# Mutational analysis of a nanobody designed against a putative pre-16S rRNA nuclease

A tyrosine, set among the charged and polar side chains of a helical surface, was the most distinctive residue of the site examined here. The target was a putative pre-16S rRNA nuclease from a candidate division Zixibacteria bacterium, and the binder was a nanobody (VHH) of 121 residues. All structures and outcomes were computed predictions rather than laboratory measurements.

Target sequence: MLTVLMLHMANGLRIYLRMRIMAIDFGTKKIGLAFTDPTLSFVSRTLTLRVKSEKEAAQKAVEFVSSEDVHKIILGYPLNDDGTKSEMTHRVEDFRKRLEQLVDIEIEYSDERYTSEEAEKYLHQMGKSIKGNKNRIDAISAALILNDYLGEQRR

Starting design: EVQLVESGGGLVQPGGSLRLSCAASGSISRIFRQAWYRQAPGKGRELVAGIFSDGSTRYADSVKGRFTISRDNAKNTLYLQMNSLRPEDTAVYYCAFRLLGPGGLHLNYYWGQGTLVTVSS

A model of the two together, with the target as the first chain:
Amino acid sequence: MLTVLMLHMANGLRIYLRMRIMAIDFGTKKIGLAFTDPTLSFVSRTLTLRVKSEKEAAQKAVEFVSSEDVHKIILGYPLNDDGTKSEMTHRVEDFRKRLEQLVDIEIEYSDERYTSEEAEKYLHQMGKSIKGNKNRIDAISAALILNDYLGEQRR
Amino acid sequence: EVQLVESGGGLVQPGGSLRLSCAASGSISRIFRQAWYRQAPGKGRELVAGIFSDGSTRYADSVKGRFTISRDNAKNTLYLQMNSLRPEDTAVYYCAFRLLGPGGLHLNYYWGQGTLVTVSS
Repeated sequence: MLTVLMLHMANGLRIYLRMRIMAIDFGTKKIGLAFTDPTLSFVSRTLTLRVKSEKEAAQKAVEFVSSEDVHKIILGYPLNDDGTKSEMTHRVEDFRKRLEQLVDIEIEYSDERYTSEEAEKYLHQMGKSIKGNKNRIDAISAALILNDYLGEQRR
Repeated sequence: EVQLVESGGGLVQPGGSLRLSCAASGSISRIFRQAWYRQAPGKGRELVAGIFSDGSTRYADSVKGRFTISRDNAKNTLYLQMNSLRPEDTAVYYCAFRLLGPGGLHLNYYWGQGTLVTVSS
């Protein structure tokens, strides 16, 4: 029979094990998602979602926050190469505001100026055509965003 | 399993040059990307330059024309030639290697301990 103290310890242990991080490569028609494993060691899952609006994108992303026990979001921040804001940068900022209205978890930007090109090079190195794998680009981009974050944390 | 060690940092006057090296040791699998990052005091990290497995390169706009990334894959060494240095280039410089794992999106990312570059008159 567990005591009240044993139950509090077990609950505290569950809280520490509920620690996934999700990266988002936001787009107006599709979003790429990537998730860590529970130990925050590697990218364990990726997917692409089709969306009709920023509102729908936020709603779908939040469903994964709950279902995957996400405690932090890394959101791609698509600056122009010279570091200035683009129209997509402003859309990402609006998307962040929608997320903040729906969840109370940390959201951190990650520079993604080169992420789409890197995702294409990844496909080429794996011997895959870009034309037949366009949905994978968004998911790979999200994985690279998340992989960059994980590498920085291990520093 | 993979260790990266940067060297070549130091104190230099504005307009000067430095060459950074990053020696990699351990079990080096397929390299996907090699990069230099920097972090100035009180600021976040910044990509400085990257080189991909196909030899293509990318540079931050702030360093284009002044910095050159290169590598010697036989020695598992990455270089950054920094010319026309400016005070705003003062930072700790880190190398990072992203290696391909045995399949899928299992990417191994390794990061060095850093080398300090100070540009001051």

Numbering ran sequentially along each chain and did not follow an antibody scheme. In the starting design, the target's tyrosine, Y122, met F32 from the binder's first variable loop (CDR1) and L100, G104, L105 and L107 from CDR3. The binder's R33 and R98 formed salt bridges with target E118, while CDR2 engaged target K121. Each variant was made from the best design so far and compared with it.

## 1. L to Y at position 105

The binder's L105, in CDR3, lay against target Y122 and I140. With tyrosine in its place, the binder was predicted to underperform the starting design by a wide margin. The complex could not be modelled reliably, so contacts offered no explanation, although the larger, more polar ring may have been hard to accommodate.

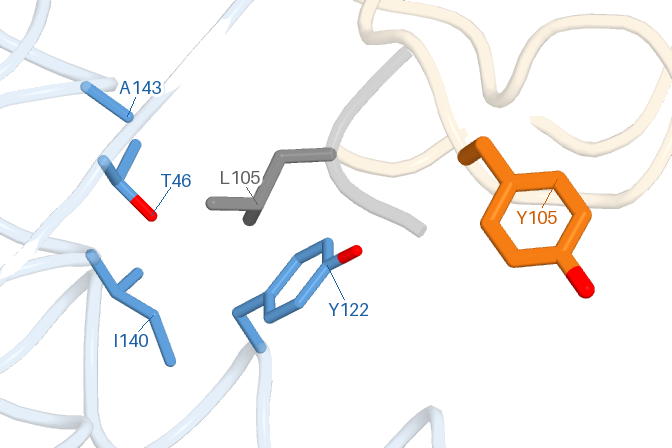
L to Y at position 105, overlaid on the earlier pose near target Y122, I140 and A143, with the old side chain gray, the new one orange and target residues blue. In every panel, a dashed line is a polar contact in that particular model; the text follows the consensus of the predictions, so the two can differ.

## 2. Y to E at position 59 and L to T at position 105

Y59, in the binder's CDR2, only grazed target Y114, whereas L105 rested on target Y122 and I140. Together, the mutations made for a worse predicted binder and were discarded. No dependable binding arrangement emerged. Threonine may have supplied too little nonpolar surface, but its effect could not be separated from that of the added charge.

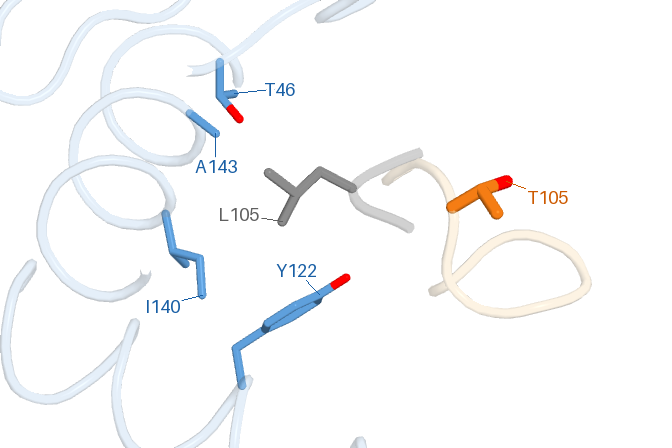
L to T at position 105, overlaid on the earlier pose, with target T46, Y122, I140 and A143.

## 3. R to N at position 30

R30, in the binder's CDR1, made only marginal contact with target Q125. Next to the starting design, the asparagine variant was predicted to bind about equally well, and it was not adopted. N30 had no consistent partner, while the backbone of binder L105 gained a hydrogen bond to target Y122. Position 30 therefore appeared peripheral.

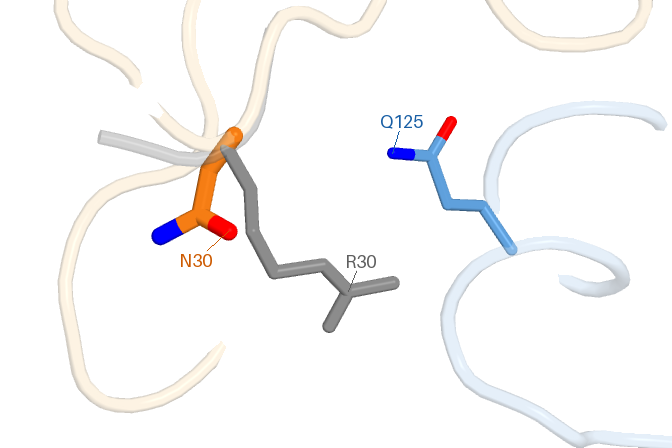
R to N at position 30, with target Q125.

## 4. L to I at position 100

The CDR3 residue L100 sat against target Y122 and Q125. Its replacement with isoleucine was predicted to reduce affinity, so leucine stayed. I100 reached the same residues, and binder R30 gained contact with target Q125, so the contacts did not account for the decline. Isoleucine branches closer to the backbone and may have suited the loop's shape less well.

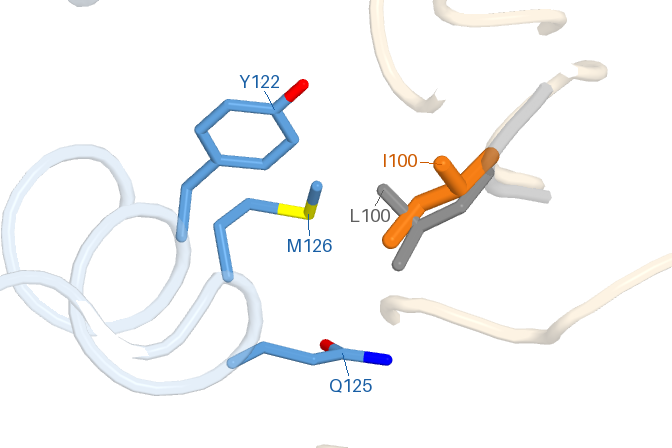
L to I at position 100, with target Y122, Q125 and M126.

## 5. S to D at position 56

S56, in CDR2, formed a hydrogen bond with target K121. The aspartate variant was computed to be about as effective a binder as the starting design and was not retained. D56 lay against K121 and formed a salt bridge with it. Because binder D54 already paired with that lysine, a further negative charge probably added little.

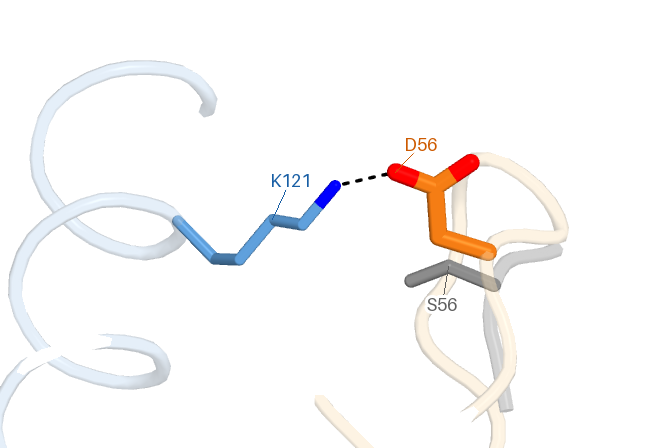
S to D at position 56, with target K121.

## 6. D to H at position 54 and Y to H at position 109

D54, in CDR2, made a salt bridge with target K121, and Y109, in CDR3, covered target N147, D148 and G151. With both mutated to histidine, the binder was predicted to fall far short of the starting design. Its placement on the target was uncertain. Loss of the charge pair, a smaller ring at position 109, or both could have been responsible.

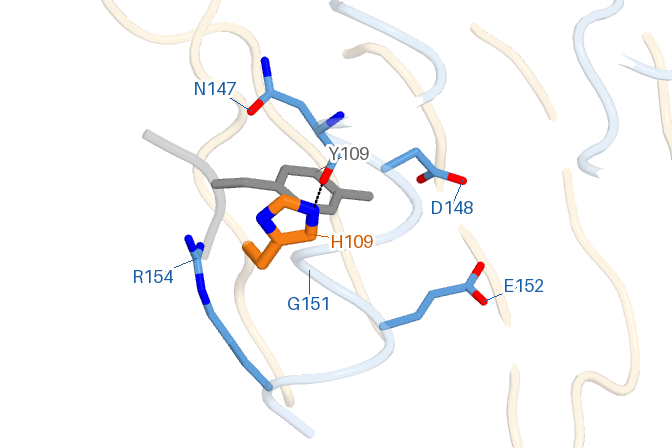
Y to H at position 109, with target N147, D148 and G151.

## 7. F to L at position 52

The ring of F52, in CDR2, rested on target E118 and K121. Leucine here made for a worse binder in the prediction, and the mutation was dropped. No reliable model of the contacts was obtained. A flat aromatic ring plausibly covered the aliphatic portions of those charged side chains better than a branched group could.

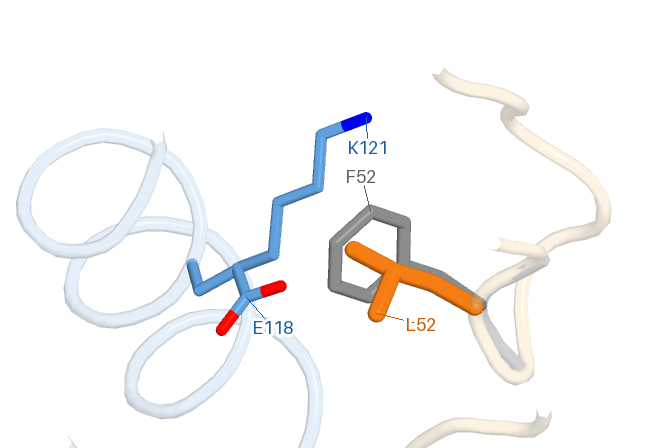
F to L at position 52, with target E118 and K121.

## 8. F to D at position 52 and S to H at position 53

This variant replaced both F52, which contacted target E118 and K121, and its CDR2 neighbour S53, which hydrogen-bonded to target Q125. It was predicted to bind far worse than the starting design, and its binding geometry was unresolved. Aspartate removed the ring and may have been repelled by E118, although the histidine could also have contributed.

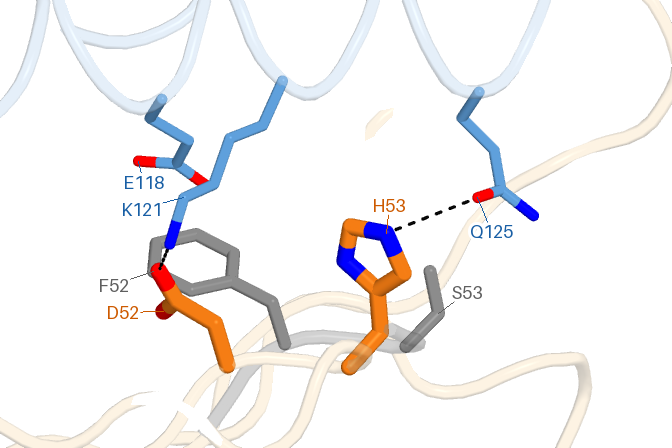
F to D at position 52 and S to H at position 53, with target E118, K121 and Q125.

## 9. F to Y at position 52

This mutation added a hydroxyl to the binder ring that lay on target E118 and K121. It was predicted to enhance affinity, and the variant became the best design so far.

Y52 preserved the packing and added a hydrogen bond to E118, which probably explained the gain: tyrosine alone among the residues tried there combined an aromatic face with a donor for the carboxylate. Elsewhere, binder L105 gained contact with target A143 and a backbone hydrogen bond to N147, and binder Y109 bonded to target D148. In exchange, binder R33 and R98 lost their packing against target E118 and L144, respectively, and binder R45 lost its salt bridge to target E152.

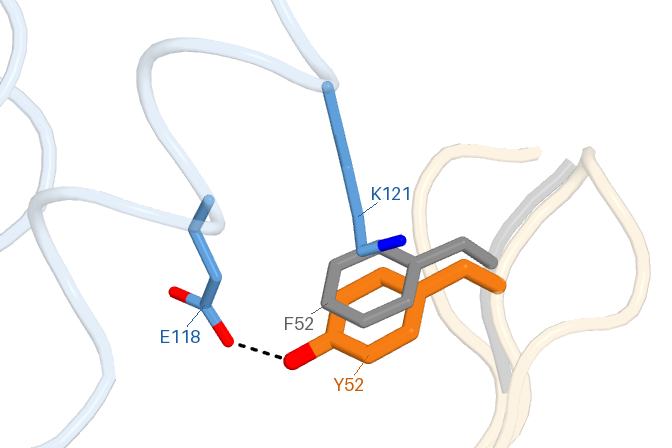
F to Y at position 52, with target E118 and K121.

## 10. L to P at position 105 and L to M at position 107

In the Y52 design, CDR3 residue L105 touched target Y122, I140 and A143 and bonded to N147 through its backbone, while binder L107 lay against N147. The double mutant was modelled as a stronger binder and became the best design so far, carrying Y52, P105 and M107.

P105 kept the A143 contact and the backbone bond. M107 extended across target Y122, L144 and N147, with its own backbone bond to N147, and binder H106 also gained a hydrogen bond to that asparagine. Proline may have stiffened the loop while the flexible methionine took over contact with Y122, but neither mutation was tested alone.

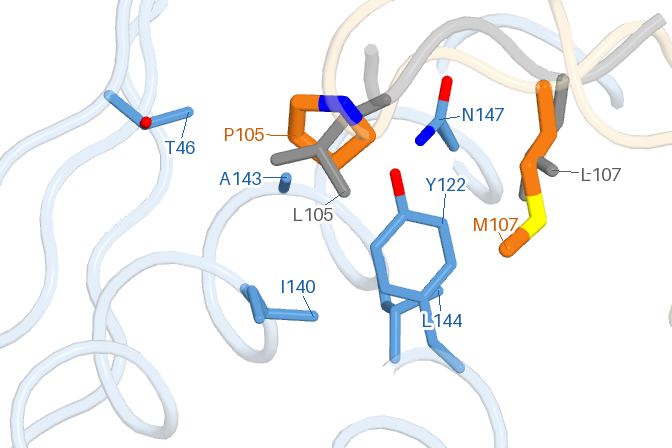
L to P at position 105 and L to M at position 107, with target Y122, A143, L144 and N147.

## 11. H to F at position 106

H106, in CDR3, lay against target F42 and hydrogen-bonded to N147 and the backbone of V43. With phenylalanine there, the binder was predicted to greatly underperform the best design so far.

F106 moved onto target I140, A143 and L144, bonding to N147 through its backbone. Hydrogen bonds from binder I31, Y52 and P105 to target Q125, E118 and N147, respectively, disappeared, although some other contacts formed. Phenylalanine lacks the ring nitrogens of histidine, whose polar interactions probably held the loop in register.

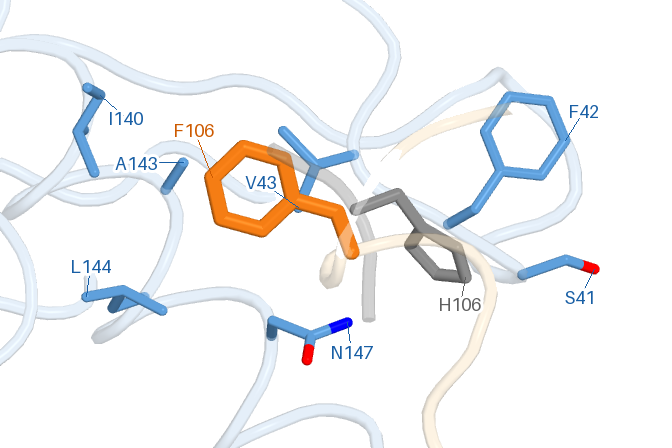
H to F at position 106, with target F42, V43, I140, A143, L144 and N147.

## 12. R to N at position 30 and H to F at position 106

Binder R30 only brushed target Q125 and M126, whereas binder H106 engaged target F42, V43 and N147. Mutating both made for a far worse predicted binder. N30 remained marginal, F106 settled on target V43, S44 and T46, and binder P105 again lost its backbone bond to N147. The earlier single mutations pointed to phenylalanine as the likely cause.

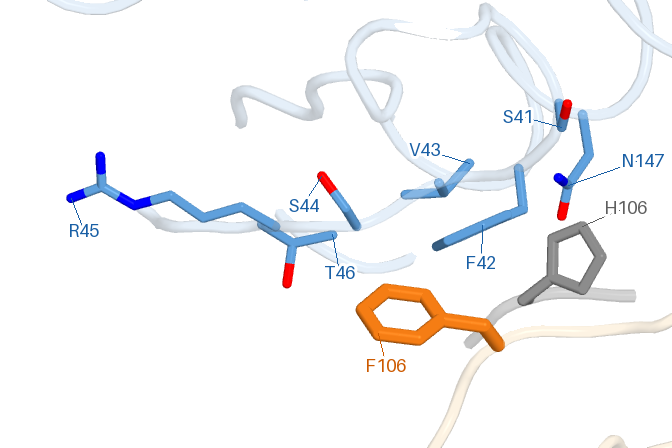
H to F at position 106, with target F42, V43, S44, T46 and N147.

## 13. R to N at position 30 and L to P at position 100

Here the mutation of binder R30, at the edge of target Q125 and M126, accompanied that of L100, which leaned on target Y122 and Q125. Next to the best design so far, the variant was expected to bind far worse. It could not be placed on the target with confidence. Since N30 had earlier been neutral, proline was the more probable source of the loss.

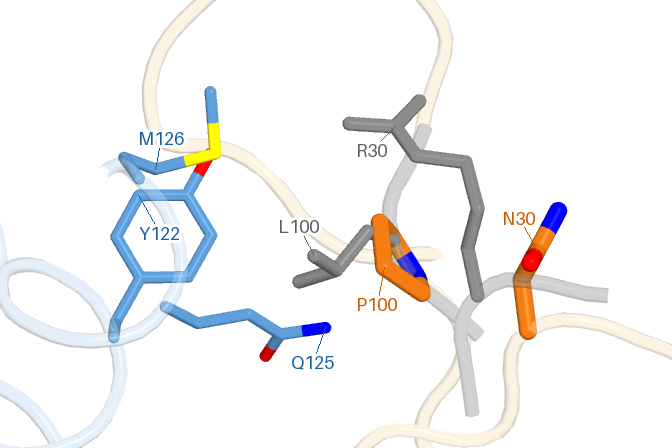
L to P at position 100 and R to N at position 30, with target Y122, Q125 and M126.

## 14. H to F at position 106 and Y to Q at position 109

Within CDR3, H106 linked target F42, V43 and N147, while Y109 covered target N147, D148 and G151 and bonded to both the side chain and backbone of D148. The paired mutations were predicted to reduce affinity sharply.

F106 lay on target V43 and S44. Q109 still touched and hydrogen-bonded to D148 and gained a backbone bond to target R154, but no longer covered N147 or G151. Among other shifts, binder D54 lost its salt bridge to target K121. Because F106 was so unfavourable alone, the contribution of glutamine remained unclear.

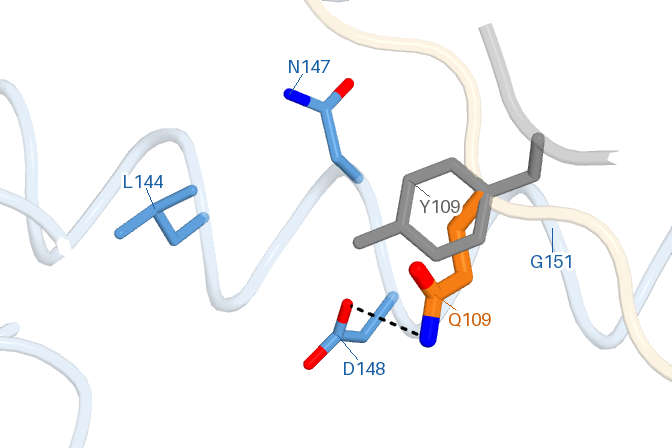
Y to Q at position 109, with target L144, N147, D148 and G151.

## 15. L to P at position 100

Binder L100, in contact with target Y122 and Q125, was next mutated to proline on its own. The variant was computed to be a much weaker binder than the best design so far, and gave no trustworthy model of the complex. Proline was thus sufficient for a large loss. Taken with the isoleucine result, this suggested that the position needed both the reach of leucine and its backbone freedom.

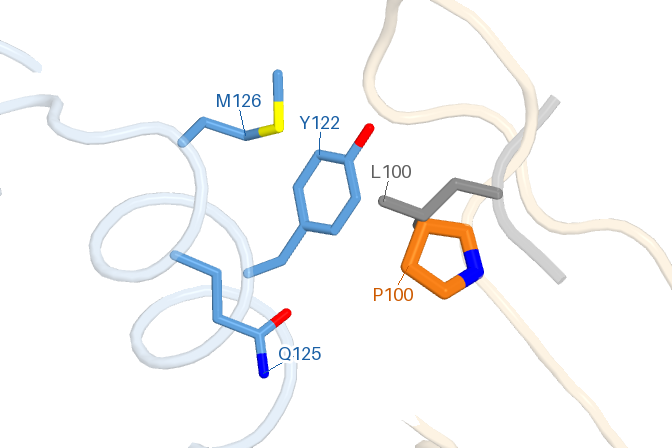
L to P at position 100, with target Y122, Q125 and M126.

## 16. L to P at position 100 and H to F at position 106

This variant altered CDR3 where L100 met target Y122 and Q125 and where H106 met target F42, V43 and N147. Its predicted performance was far below that of the best design so far, and its contacts could not be assigned reliably. Each mutation had been unfavourable alone, and neither appeared to compensate for the other.

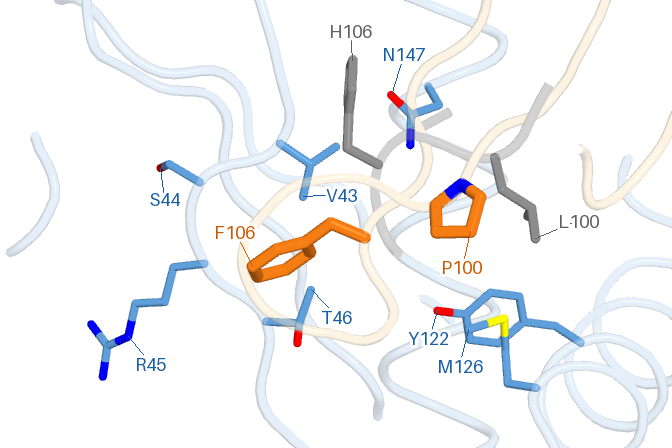
H to F at position 106 and L to P at position 100, with target V43, Y122, M126 and N147.

## 17. R to D at position 98 and H to F at position 106

R98, in CDR3, formed salt bridges with target E118 and D148, and binder H106 contacted target F42, V43 and N147. The two mutations made for a far worse binder in the prediction and were not kept.

D98 lost the salt bridges and scarcely reached target N147, F106 shifted onto target A143 and L144, and binder M107 left target Y122. A carboxylate near acidic residues was probably unfavourable, although its cost could not be distinguished from that of F106.

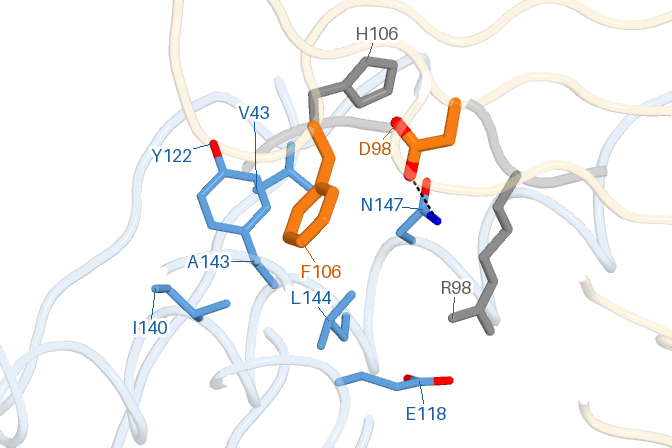
H to F at position 106 and R to D at position 98, with target V43, E118, A143, L144 and N147.

## The best design and the preferences of the target

The best design overall was variant 10, which combined F to Y at position 52, L to P at position 105 and L to M at position 107. It was predicted to bind far better than the starting design, with moderate confidence in the modelled interface.

Final design: EVQLVESGGGLVQPGGSLRLSCAASGSISRIFRQAWYRQAPGKGRELVAGIYSDGSTRYADSVKGRFTISRDNAKNTLYLQMNSLRPEDTAVYYCAFRLLGPGGPHMNYYWGQGTLVTVSS

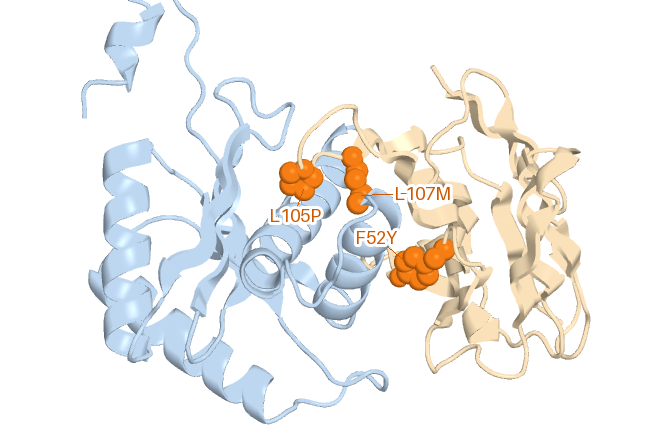
The whole final complex, with the target pale blue, the binder pale orange and the side chains that differ from the start as orange spheres.

The predictions favoured a binder that matched the target's charges, with arginines at positions 33 and 98 for target E118 and D148, R58 for target E117, and D54 for target K121, although none was mutated in isolation. At binder position 52, they preferred an aromatic ring able to donate a hydrogen bond to E118. Mutations at positions 30 and 56 made little difference by themselves.

In CDR3, the predictions favoured nonpolar side chains over target Y122, A143 and L144: leucine at position 100, and proline at 105 paired with methionine at 107. Histidine at 106 and tyrosine at 109 added packing and hydrogen bonds around target V43, N147 and D148. The clearest choices to avoid were leucine at 52, isoleucine or proline at 100, tyrosine at 105 and phenylalanine at 106. Acidic residues at 52 or 98 also appeared unsuitable, though that evidence came only from combined mutations.